The target is a cytoplasmic protein from Empedobacter, possibly a single domain of it.

Target sequence: MKYTIDFLKQAHRESIFNKSKILNTNGCACFCCEEIFSTAEIKEYFEEIEGKDETAVCPKCGIDSIIDDSFPINDPIFLTEMSKYWFE

Starting antibody Fv, numbered sequentially along each chain: VH: DVQLQESGPSLVKPSQTLSLTCSVTGDSKPGGPRSWIRKFPGNRLEYMGFVTRTNIPVYNPSLKSRISITRDTSKNQYYLDLNSVTTEDTATYYCANYDFEYWGQGTLVTVSA VL: DIVLTQSPATLSVTPGNSVSLSCRASQSAEGFLHWYQQKSHESPRLLIKYAEYRESGIPSRFSGSGSGTDFTLSINSVETEDFGMYFCQQVMHRPSTFGGGTKLEIK

Modelled complex:
């Protein structure tokens, strides 16, 4: 593995309550389907918890597994390691 | 307003395939992710897996050799196939949305010779 | 797999009294822990998400606390409709796992 499990967990924590962060970045990725998007392509946000920031939904697969480009989303190894650790 | 409903046979013989359907109605997102969970006698719950809108399945490793979760987007239906069942697969089977906010009523499947 | 141990297995209470239900994880689940209620002949009902956040429509007498390995569901002034099973679920590590449940029953 190129990335530590702690780093994969850190990235996972940033996949909820993230609308404000996503809107302040240019790109994001889904670690379920391993696709990269511009932030403008995010069509849906869910209110997971009343009074908390909303959570972005993947426009392709519909999973709440979007993380912003402060993570190495352009490294396909990162997305693959995230997907395998969280969904396999 | 969102409703999930499990359907399928209530009795399956050992070594056969258990096949269930989850039908979704109401204001839910079309083709959203769907989970399967089962509850054994004695109140033990087991997360079985889910399928995404783009038909990507994610399975509990303990079931991976026997389980298939698929979807039909045109019908807003999701399916569970569990192969080679034994009496240990007797359980109430639930479908639920990915974040577990909505559950079906559950369907009891008994595996008996 | 992460084992979630719930205690007590059965909790008898007179309506109006308060109770606390425990869920202990074999490894840290951080804050990725949900609580469910299941009454007889019903499906599970999500009560608390991420250890402490009450789901919409859940009465304020339900609250959750804890992080890491020790989690608590508290019910202030138990009502007769609250009797049933309570389960915790961790969503930190795959596969997601559930606790064995606590039965809340009338004293």
């Amino acid at each position: 593995m190129k990335y530590t499990i702690d780093f994969l967990k850190q990235a996972h924590r940033e996949s909820i309550f993230n609308k404000s962060k996503i809107l302040n970045t240019n790109g994001c990725a889904c670690f379920c389907c391993e696709e990269i998007f511009s932030t403008a392509e995010i069509k849906e946000y869910f209110e997971e918890i009343e009074g908390k920031d909303e959570t972005a939904v993947c426009p392709k697969c519909g999973i709440d597994s979007i993380i912003d480009d402060s993570f190495p989303i352009n490294d396909p190894i990162f997305l693959t390691e995230m997907s395998k650790y969280w969904f396999e | 307003d969102v409703q999930l409903q499990e359907s399928g046979p209530s009795l399956v013989k050992p070594s056969q395939t258990l096949s269930l359907t989850c039908s979704v109605t109401g204001d839910s997102k079309p083709g959203g992710p769907r989970s399967w969970i089962r509850k054994f006698p004695g109140n033990r719950l087991e997360y079985m897996g889910f399928v995404t809108r783009t038909n990507i399945p994610v399975y509990n490793p303990s079931l991976k050799s026997r389980i298939s979760i698929t979807r039909d987007t045109s019908k807003n239906q999701y399916y569970l196939d569990l192969n080679s069942v034994t009496t240990e697969d007797t359980a109430t089977y639930y479908c639920a949305n990915y974040d577990f906010e909505y559950w079906g009523q559950g369907t009891l499947v008994t595996v008996s010779a | 797999d992460i084992v979630l141990t719930q205690s007590p297995a059965t909790l008898s209470v007179t309506p109006g009294n308060s109770v606390s239900l425990s869920c202990r994880a074999s490894q840290s689940a951080e804050g990725f822990l949900h609580w469910y209620q299941q009454k007889s002949h019903e499906s599970p009902r999500l009560l608390i998400k991420y250890a402490e956040y009450r789901e919409s429509g859940i009465p304020s007498r339900f609250s959750g606390s804890g992080s890491g390995t020790d989690f608590t569901l508290s019910i202030n002034s138990v009502e007769t409709e609250d009797f049933g099973m309570y389960f915790c679920q961790q969503v930190m590590h795959r596969p997601s796992t559930f606790g064995g449940g606590t039965k809340l029953e009338i004293k």

All structures here were computed, and every verdict on binding came from a prediction about the interface, with nothing measured.

We began in heavy CDR-H3 with D99Q, replacing an aspartate that had no steady contact with the target. Predicted binding was stronger, and this became the best design so far. Heavy Gln99 packed on target Phe46, as did heavy Glu101. A neutral amide probably sat more comfortably beside that ring than a carboxylate had.

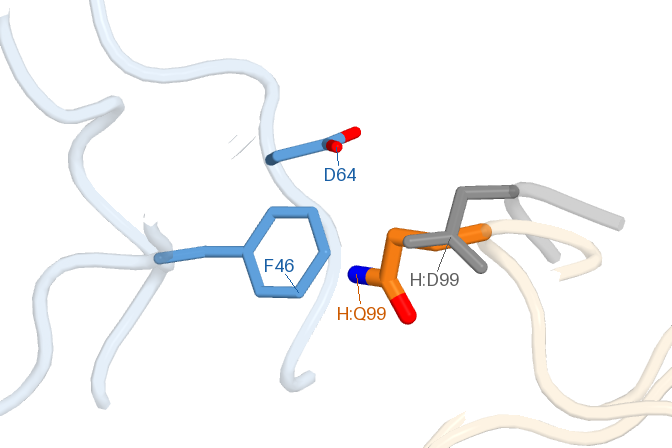
Heavy D99Q near target Phe46 and Asp64, with the old side chain in gray, the new one in orange and target residues in blue. The close-ups each come from a single predicted structure, whose polar contacts are dashed; the text follows the consensus of the predictions, so the two can differ.

Round two brought light M92Y in CDR-L3, where methionine lay against target Lys9 and Trp86. The predicted effect was large and positive, so the tyrosine was carried forward alongside heavy Gln99. It packed on target His12 and Trp86, while light His93 and Lys49 gained hydrogen bonds to the target backbone. A rigid, polar ring may have fitted between those aromatic residues and steadied its neighbors.

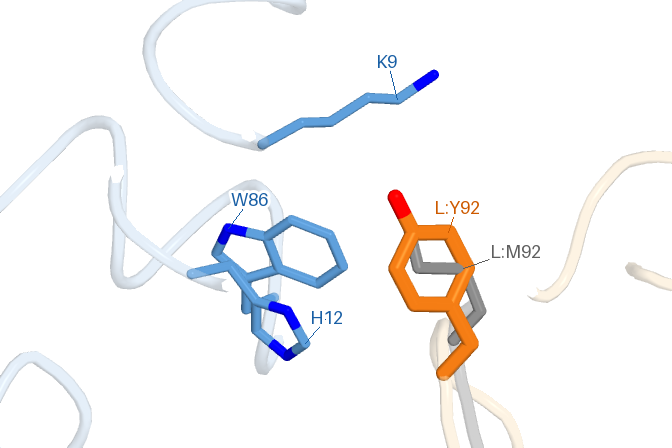
Light M92Y with target Lys9, His12 and Trp86.

Next came heavy R53Y in CDR-H2. The arginine formed a salt bridge with target Glu44, hydrogen-bonded to the backbone of Pro59, and met Cys61 through packing and a backbone-to-backbone bond. The variant scored far below the best design so far. Tyrosine kept the Cys61 contacts and touched Gly62, but lost the links to Glu44 and Pro59, suggesting that this site valued arginine's charge and hydrogen-bond donors.

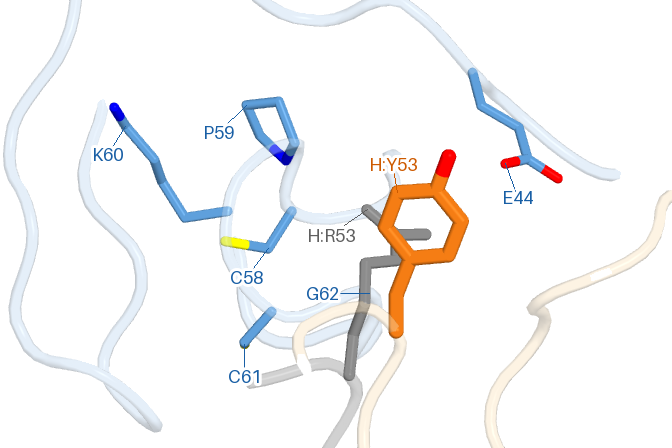
Heavy R53Y with target Glu44 and the loop from Cys58 to Gly62.

In round four, light Y92F removed the hydroxyl from the ring resting on target His12 and Trp86. Predicted affinity was much lower. Phenylalanine still touched both and added target Lys9, but the backbone hydrogen bonds from light Lys49 and His93 disappeared. The hydroxyl seemed to matter, perhaps for positioning, although it had shown no bond of its own to the target.

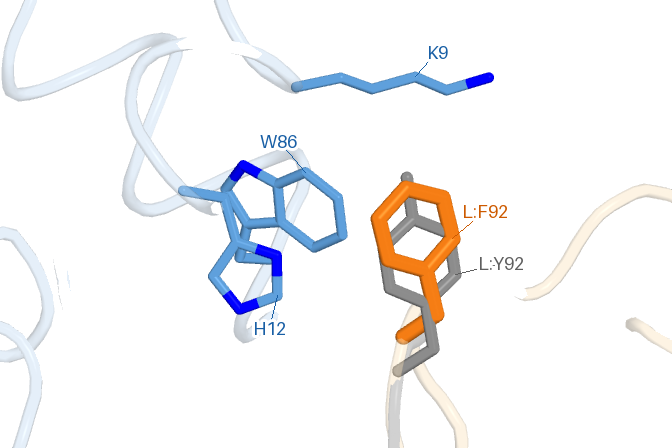
Light Y92F beside target Lys9, His12 and Trp86.

Round five paired heavy K29H, in CDR-H1, with heavy R53Y. Both original residues formed salt bridges with target Glu44, and the arginine also held the Pro59 and Cys61 backbone. Predicted binding was far weaker. The histidine found no steady partner, while the tyrosine bonded to the Pro59 backbone and packed on Cys61 and Gly62. Losing both bridges was a plausible cause, but R53Y had fared badly alone, so the cost of K29H remained unknown.

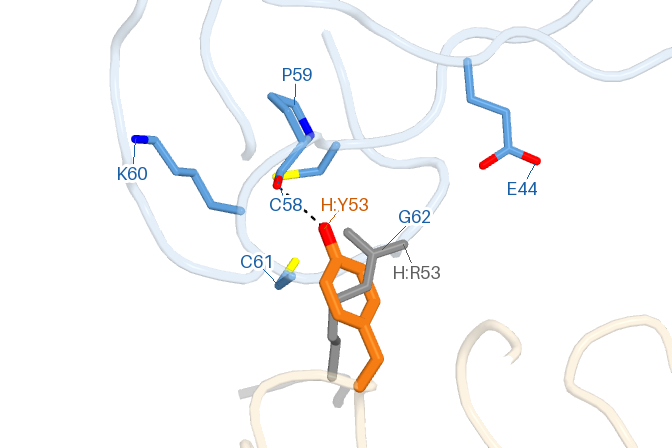
Heavy R53Y from round five, with target Glu44, Pro59 and Cys61.

Then came light F32T in CDR-L1 and light Y50L in CDR-L2. The phenylalanine touched target His12 and Ile16; the tyrosine touched Ile16 and Glu48, hydrogen-bonding to the latter. The predicted effect was about neutral, and neither substitution was kept. Threonine made no steady contact, and leucine packed on target Ile49. The contacts did not explain why losing so much cost so little.

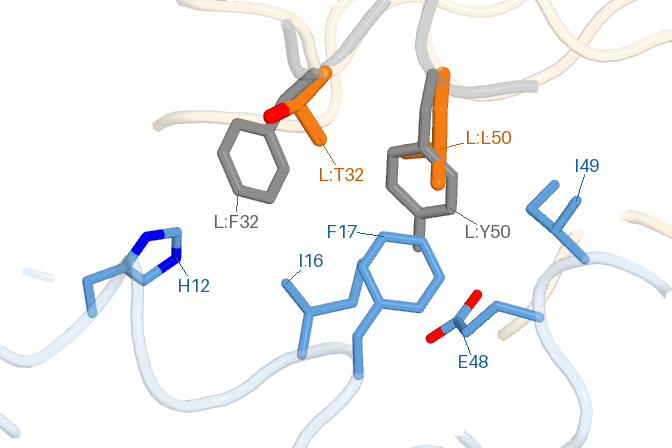
Light F32T and Y50L near target His12, Ile16, Glu48 and Ile49.

Round seven combined light Y92F and H93K. The tyrosine sat on target His12 and Trp86, and the histidine packed on Tyr85 and Trp86 while bonding to the Tyr85 backbone. The pair scored far below the best design so far. Phenylalanine again touched target Lys9, His12 and Trp86, lysine kept only the packing on Tyr85, and light Arg94 let go of target Glu88. Given round four, Y92F could have been enough to explain this.

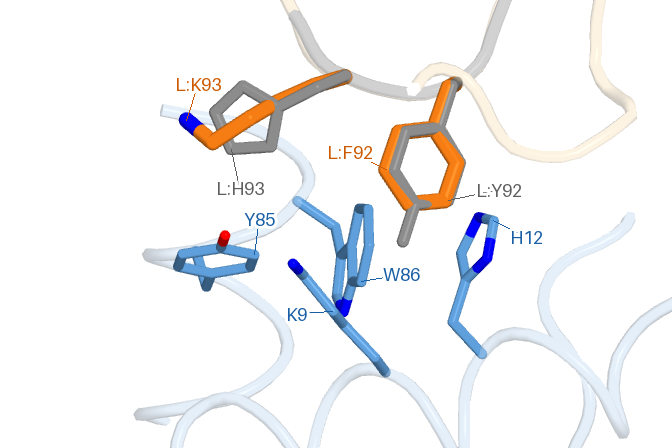
Light Y92F and H93K with target Lys9, His12, Tyr85 and Trp86.

Round eight tried heavy P33N in CDR-H1 with heavy F50Y in CDR-H2. The proline rested on target Gly62 and Ile63, the phenylalanine on Ile63 and Phe87. Predicted affinity came out much lower. Asparagine only grazed Ile63, tyrosine kept Ile63 but lost Phe87, and heavy Arg53 came away from target Cys61. Added polarity probably suited this hydrophobic patch poorly, though the two effects could not be separated.

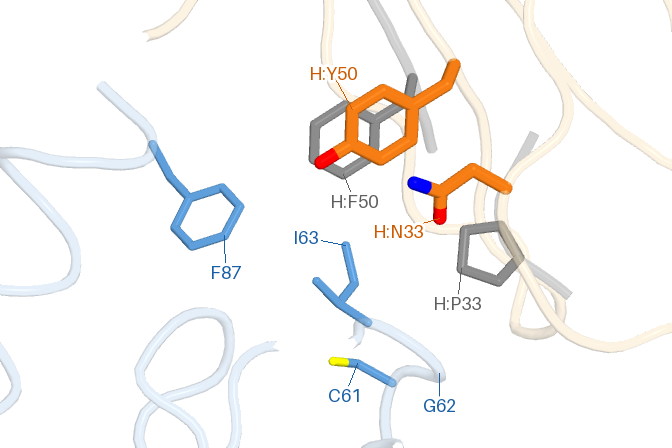
Heavy P33N and F50Y around target Gly62, Ile63 and Phe87.

In round nine, light Y53W enlarged a CDR-L2 ring that lay against target Ile49 and Lys52. Predicted binding was essentially unchanged, and the tyrosine stayed. Tryptophan touched the same two residues, so its extra surface apparently found nothing more to do.

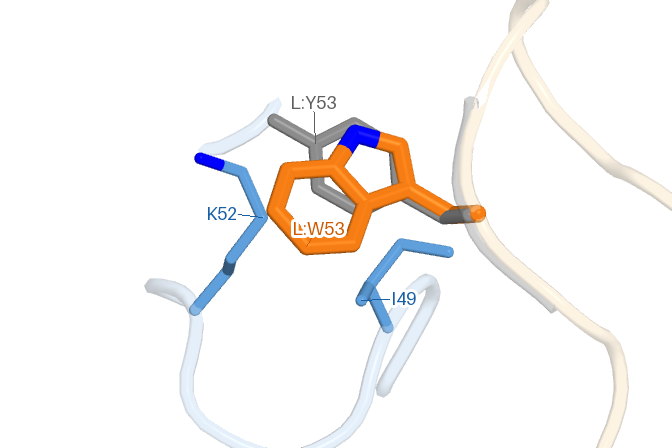
Light Y53W with target Ile49 and Lys52.

Light E30W followed, replacing the CDR-L1 glutamate that formed a salt bridge with target Arg13. Here the predicted effect was strongly negative. Tryptophan packed on Arg13, but that bridge was gone, as were light Lys49's bridge to target Glu48 and light His93's hold on target Tyr85. Packing was apparently a poor exchange for a complementary charge.

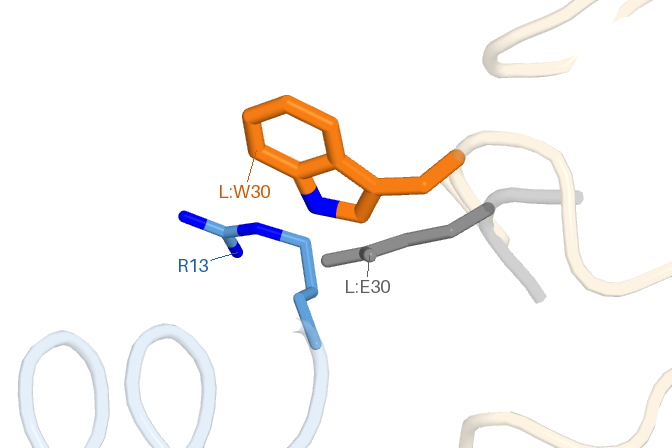
Light E30W beside target Arg13.

Round eleven joined heavy F50Y, at the ring touching target Ile63 and Phe87, to light Y92N, at the ring touching His12 and Trp86. Predicted binding was much weaker. The complex could not be modelled with confidence, leaving no new contacts to interpret. Two aromatic packing sites had been altered at once, and either might have been responsible.

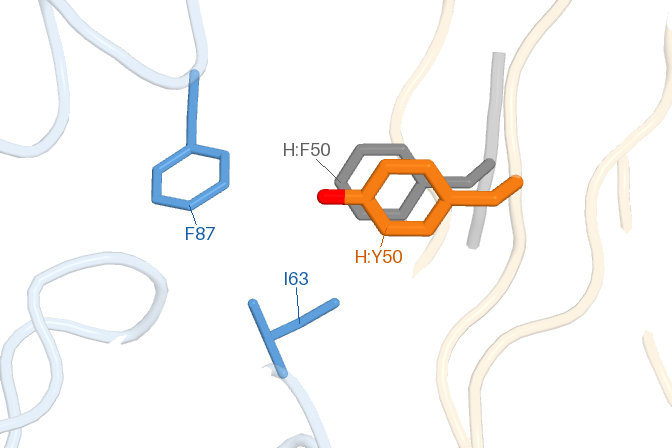
Heavy F50Y with target Ile63 and Phe87.

Round twelve made light K49R, in the framework, and light Y50W. The lysine held target Glu48 by a salt bridge and a backbone hydrogen bond, and touched Ile49; the tyrosine packed on Ile16 and Glu48 and bonded to Glu48. This design scored below the best design so far. Arginine kept the bridge and reached target Phe46 but lost the backbone bond, while tryptophan kept the tyrosine's contacts and added Phe17. The larger pair touched more, yet perhaps fitted less precisely.

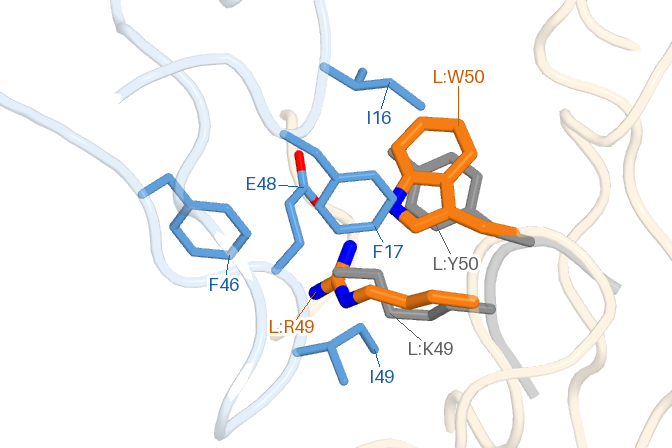
Light K49R and Y50W among target Ile16, Phe17, Phe46, Glu48 and Ile49.

In round thirteen, heavy Y98W in CDR-H3 came with light R94K in CDR-L3. The tyrosine touched target Ile63, and the arginine packed on Phe87 and Glu88 and bonded to the backbone of both. Predicted affinity was higher, and both substitutions joined the best design so far. Tryptophan kept Ile63 and added a hydrogen bond to target Asp64, presumably through its indole NH. Lysine gave up the Phe87 bond but kept the Glu88 one and lay along target Tyr85 through Glu88. Either change, or both, could have supplied the gain.

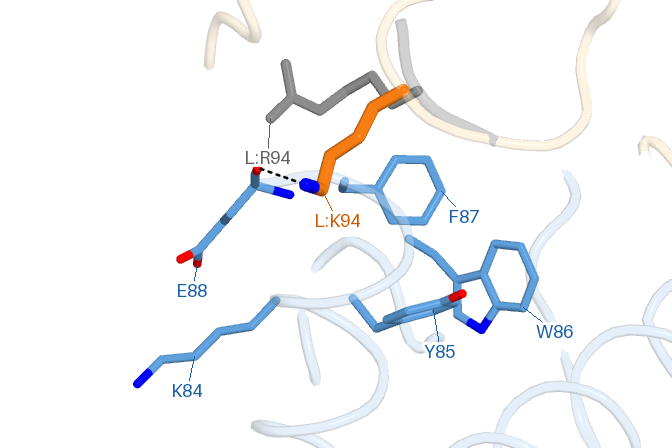
Light R94K along target Lys84 to Glu88.

On that new background, light H93K was tried alone, replacing the histidine that packed on target Tyr85 and Trp86 and bonded to the Tyr85 backbone. Predicted affinity held about level, and histidine was retained. Lysine preserved the packing without the bond, and light Lys94 lost touch with target Glu88. Those contacts seemed dispensable here, which also pointed to Y92F as the likelier problem in round seven.

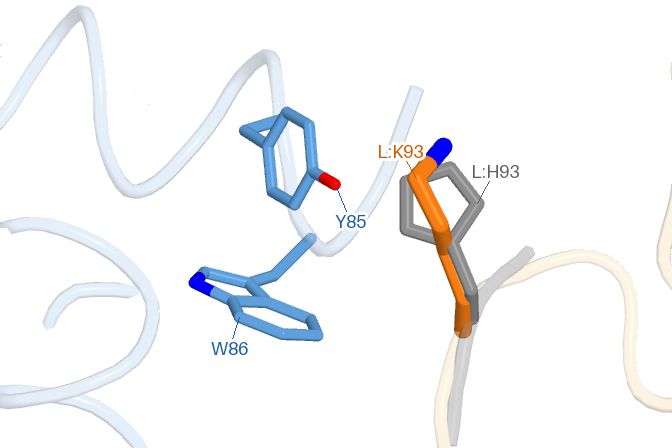
Light H93K with target Tyr85 and Trp86.

Round fifteen introduced light Y92D, again at the tyrosine lying on target His12 and Trp86. The predicted effect was large and negative. Aspartate touched only Trp86. With phenylalanine also having fared poorly, the likely lesson was that this site needed ring and hydroxyl together.

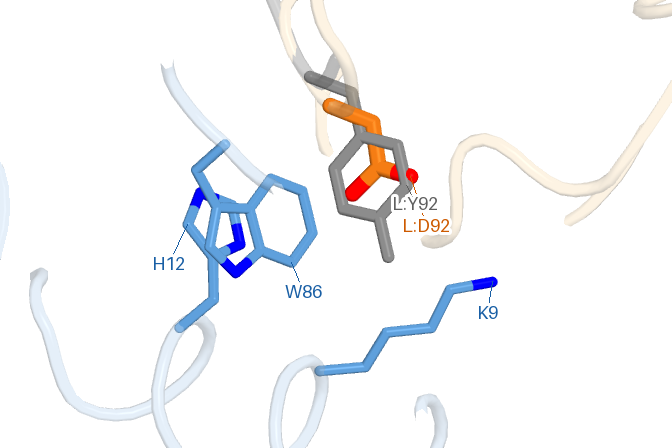
Light Y92D near target Lys9, His12 and Trp86.

Round sixteen combined heavy F50V and light E30K. The phenylalanine packed on target Ile63 and Phe87, and the glutamate paired with target Arg13. The result scored far below the best design so far, and no reliable binding arrangement emerged. Valine may have left a gap and lysine may have repelled Arg13, but neither was tested alone.

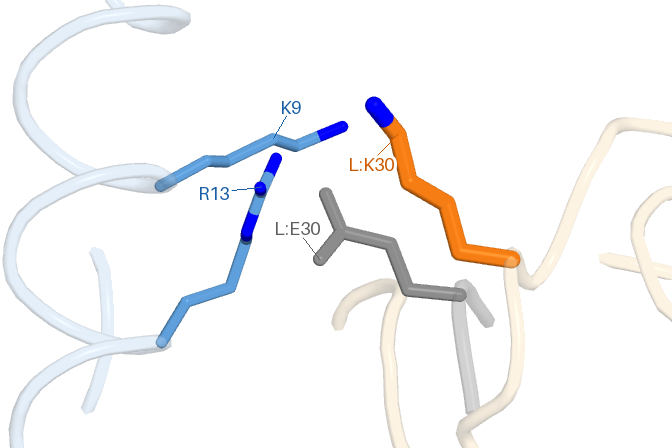
Light E30K near target Lys9 and Arg13.

The best design overall was therefore that of round thirteen, carrying heavy Y98W and D99Q and light M92Y and R94K. Its modelled interface was confident, and its predicted binding was far stronger than at the start.

Final sequence: VH: DVQLQESGPSLVKPSQTLSLTCSVTGDSKPGGPRSWIRKFPGNRLEYMGFVTRTNIPVYNPSLKSRISITRDTSKNQYYLDLNSVTTEDTATYYCANWQFEYWGQGTLVTVSA VL: DIVLTQSPATLSVTPGNSVSLSCRASQSAEGFLHWYQQKSHESPRLLIKYAEYRESGIPSRFSGSGSGTDFTLSINSVETEDFGMYFCQQVYHKPSTFGGGTKLEIK

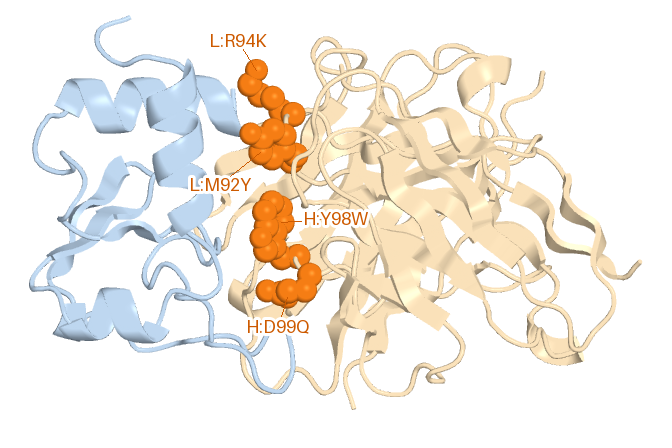
The whole final complex, with the target in pale blue, the binder in pale orange and side chains that differ from the start as orange spheres.

So what did this target want? Most clearly, the predictions favored tyrosine at light 92, against target His12 and Trp86. They favored complementary charges: glutamate at light 30 for target Arg13, and arginine at heavy 53 for target Glu44 and the nearby loop backbone. At heavy 99, they preferred neutral glutamine to aspartate beside target Phe46.

On evidence from paired substitutions only, they favored nonpolar heavy Pro33 and Phe50 around target Ile63, heavy Trp98 reaching target Asp64, and light Lys94 along the target's C-terminal end. Light 53 and 93, and light 32 and 50 as a pair, tolerated the replacements in rounds six, nine and fourteen without gaining from them.

The predictions argued against trading those salt bridges for aromatic bulk, stripping the ring or hydroxyl from light Tyr92, making the pair at heavy 33 and 50 more polar, and enlarging light 49 and 50 together.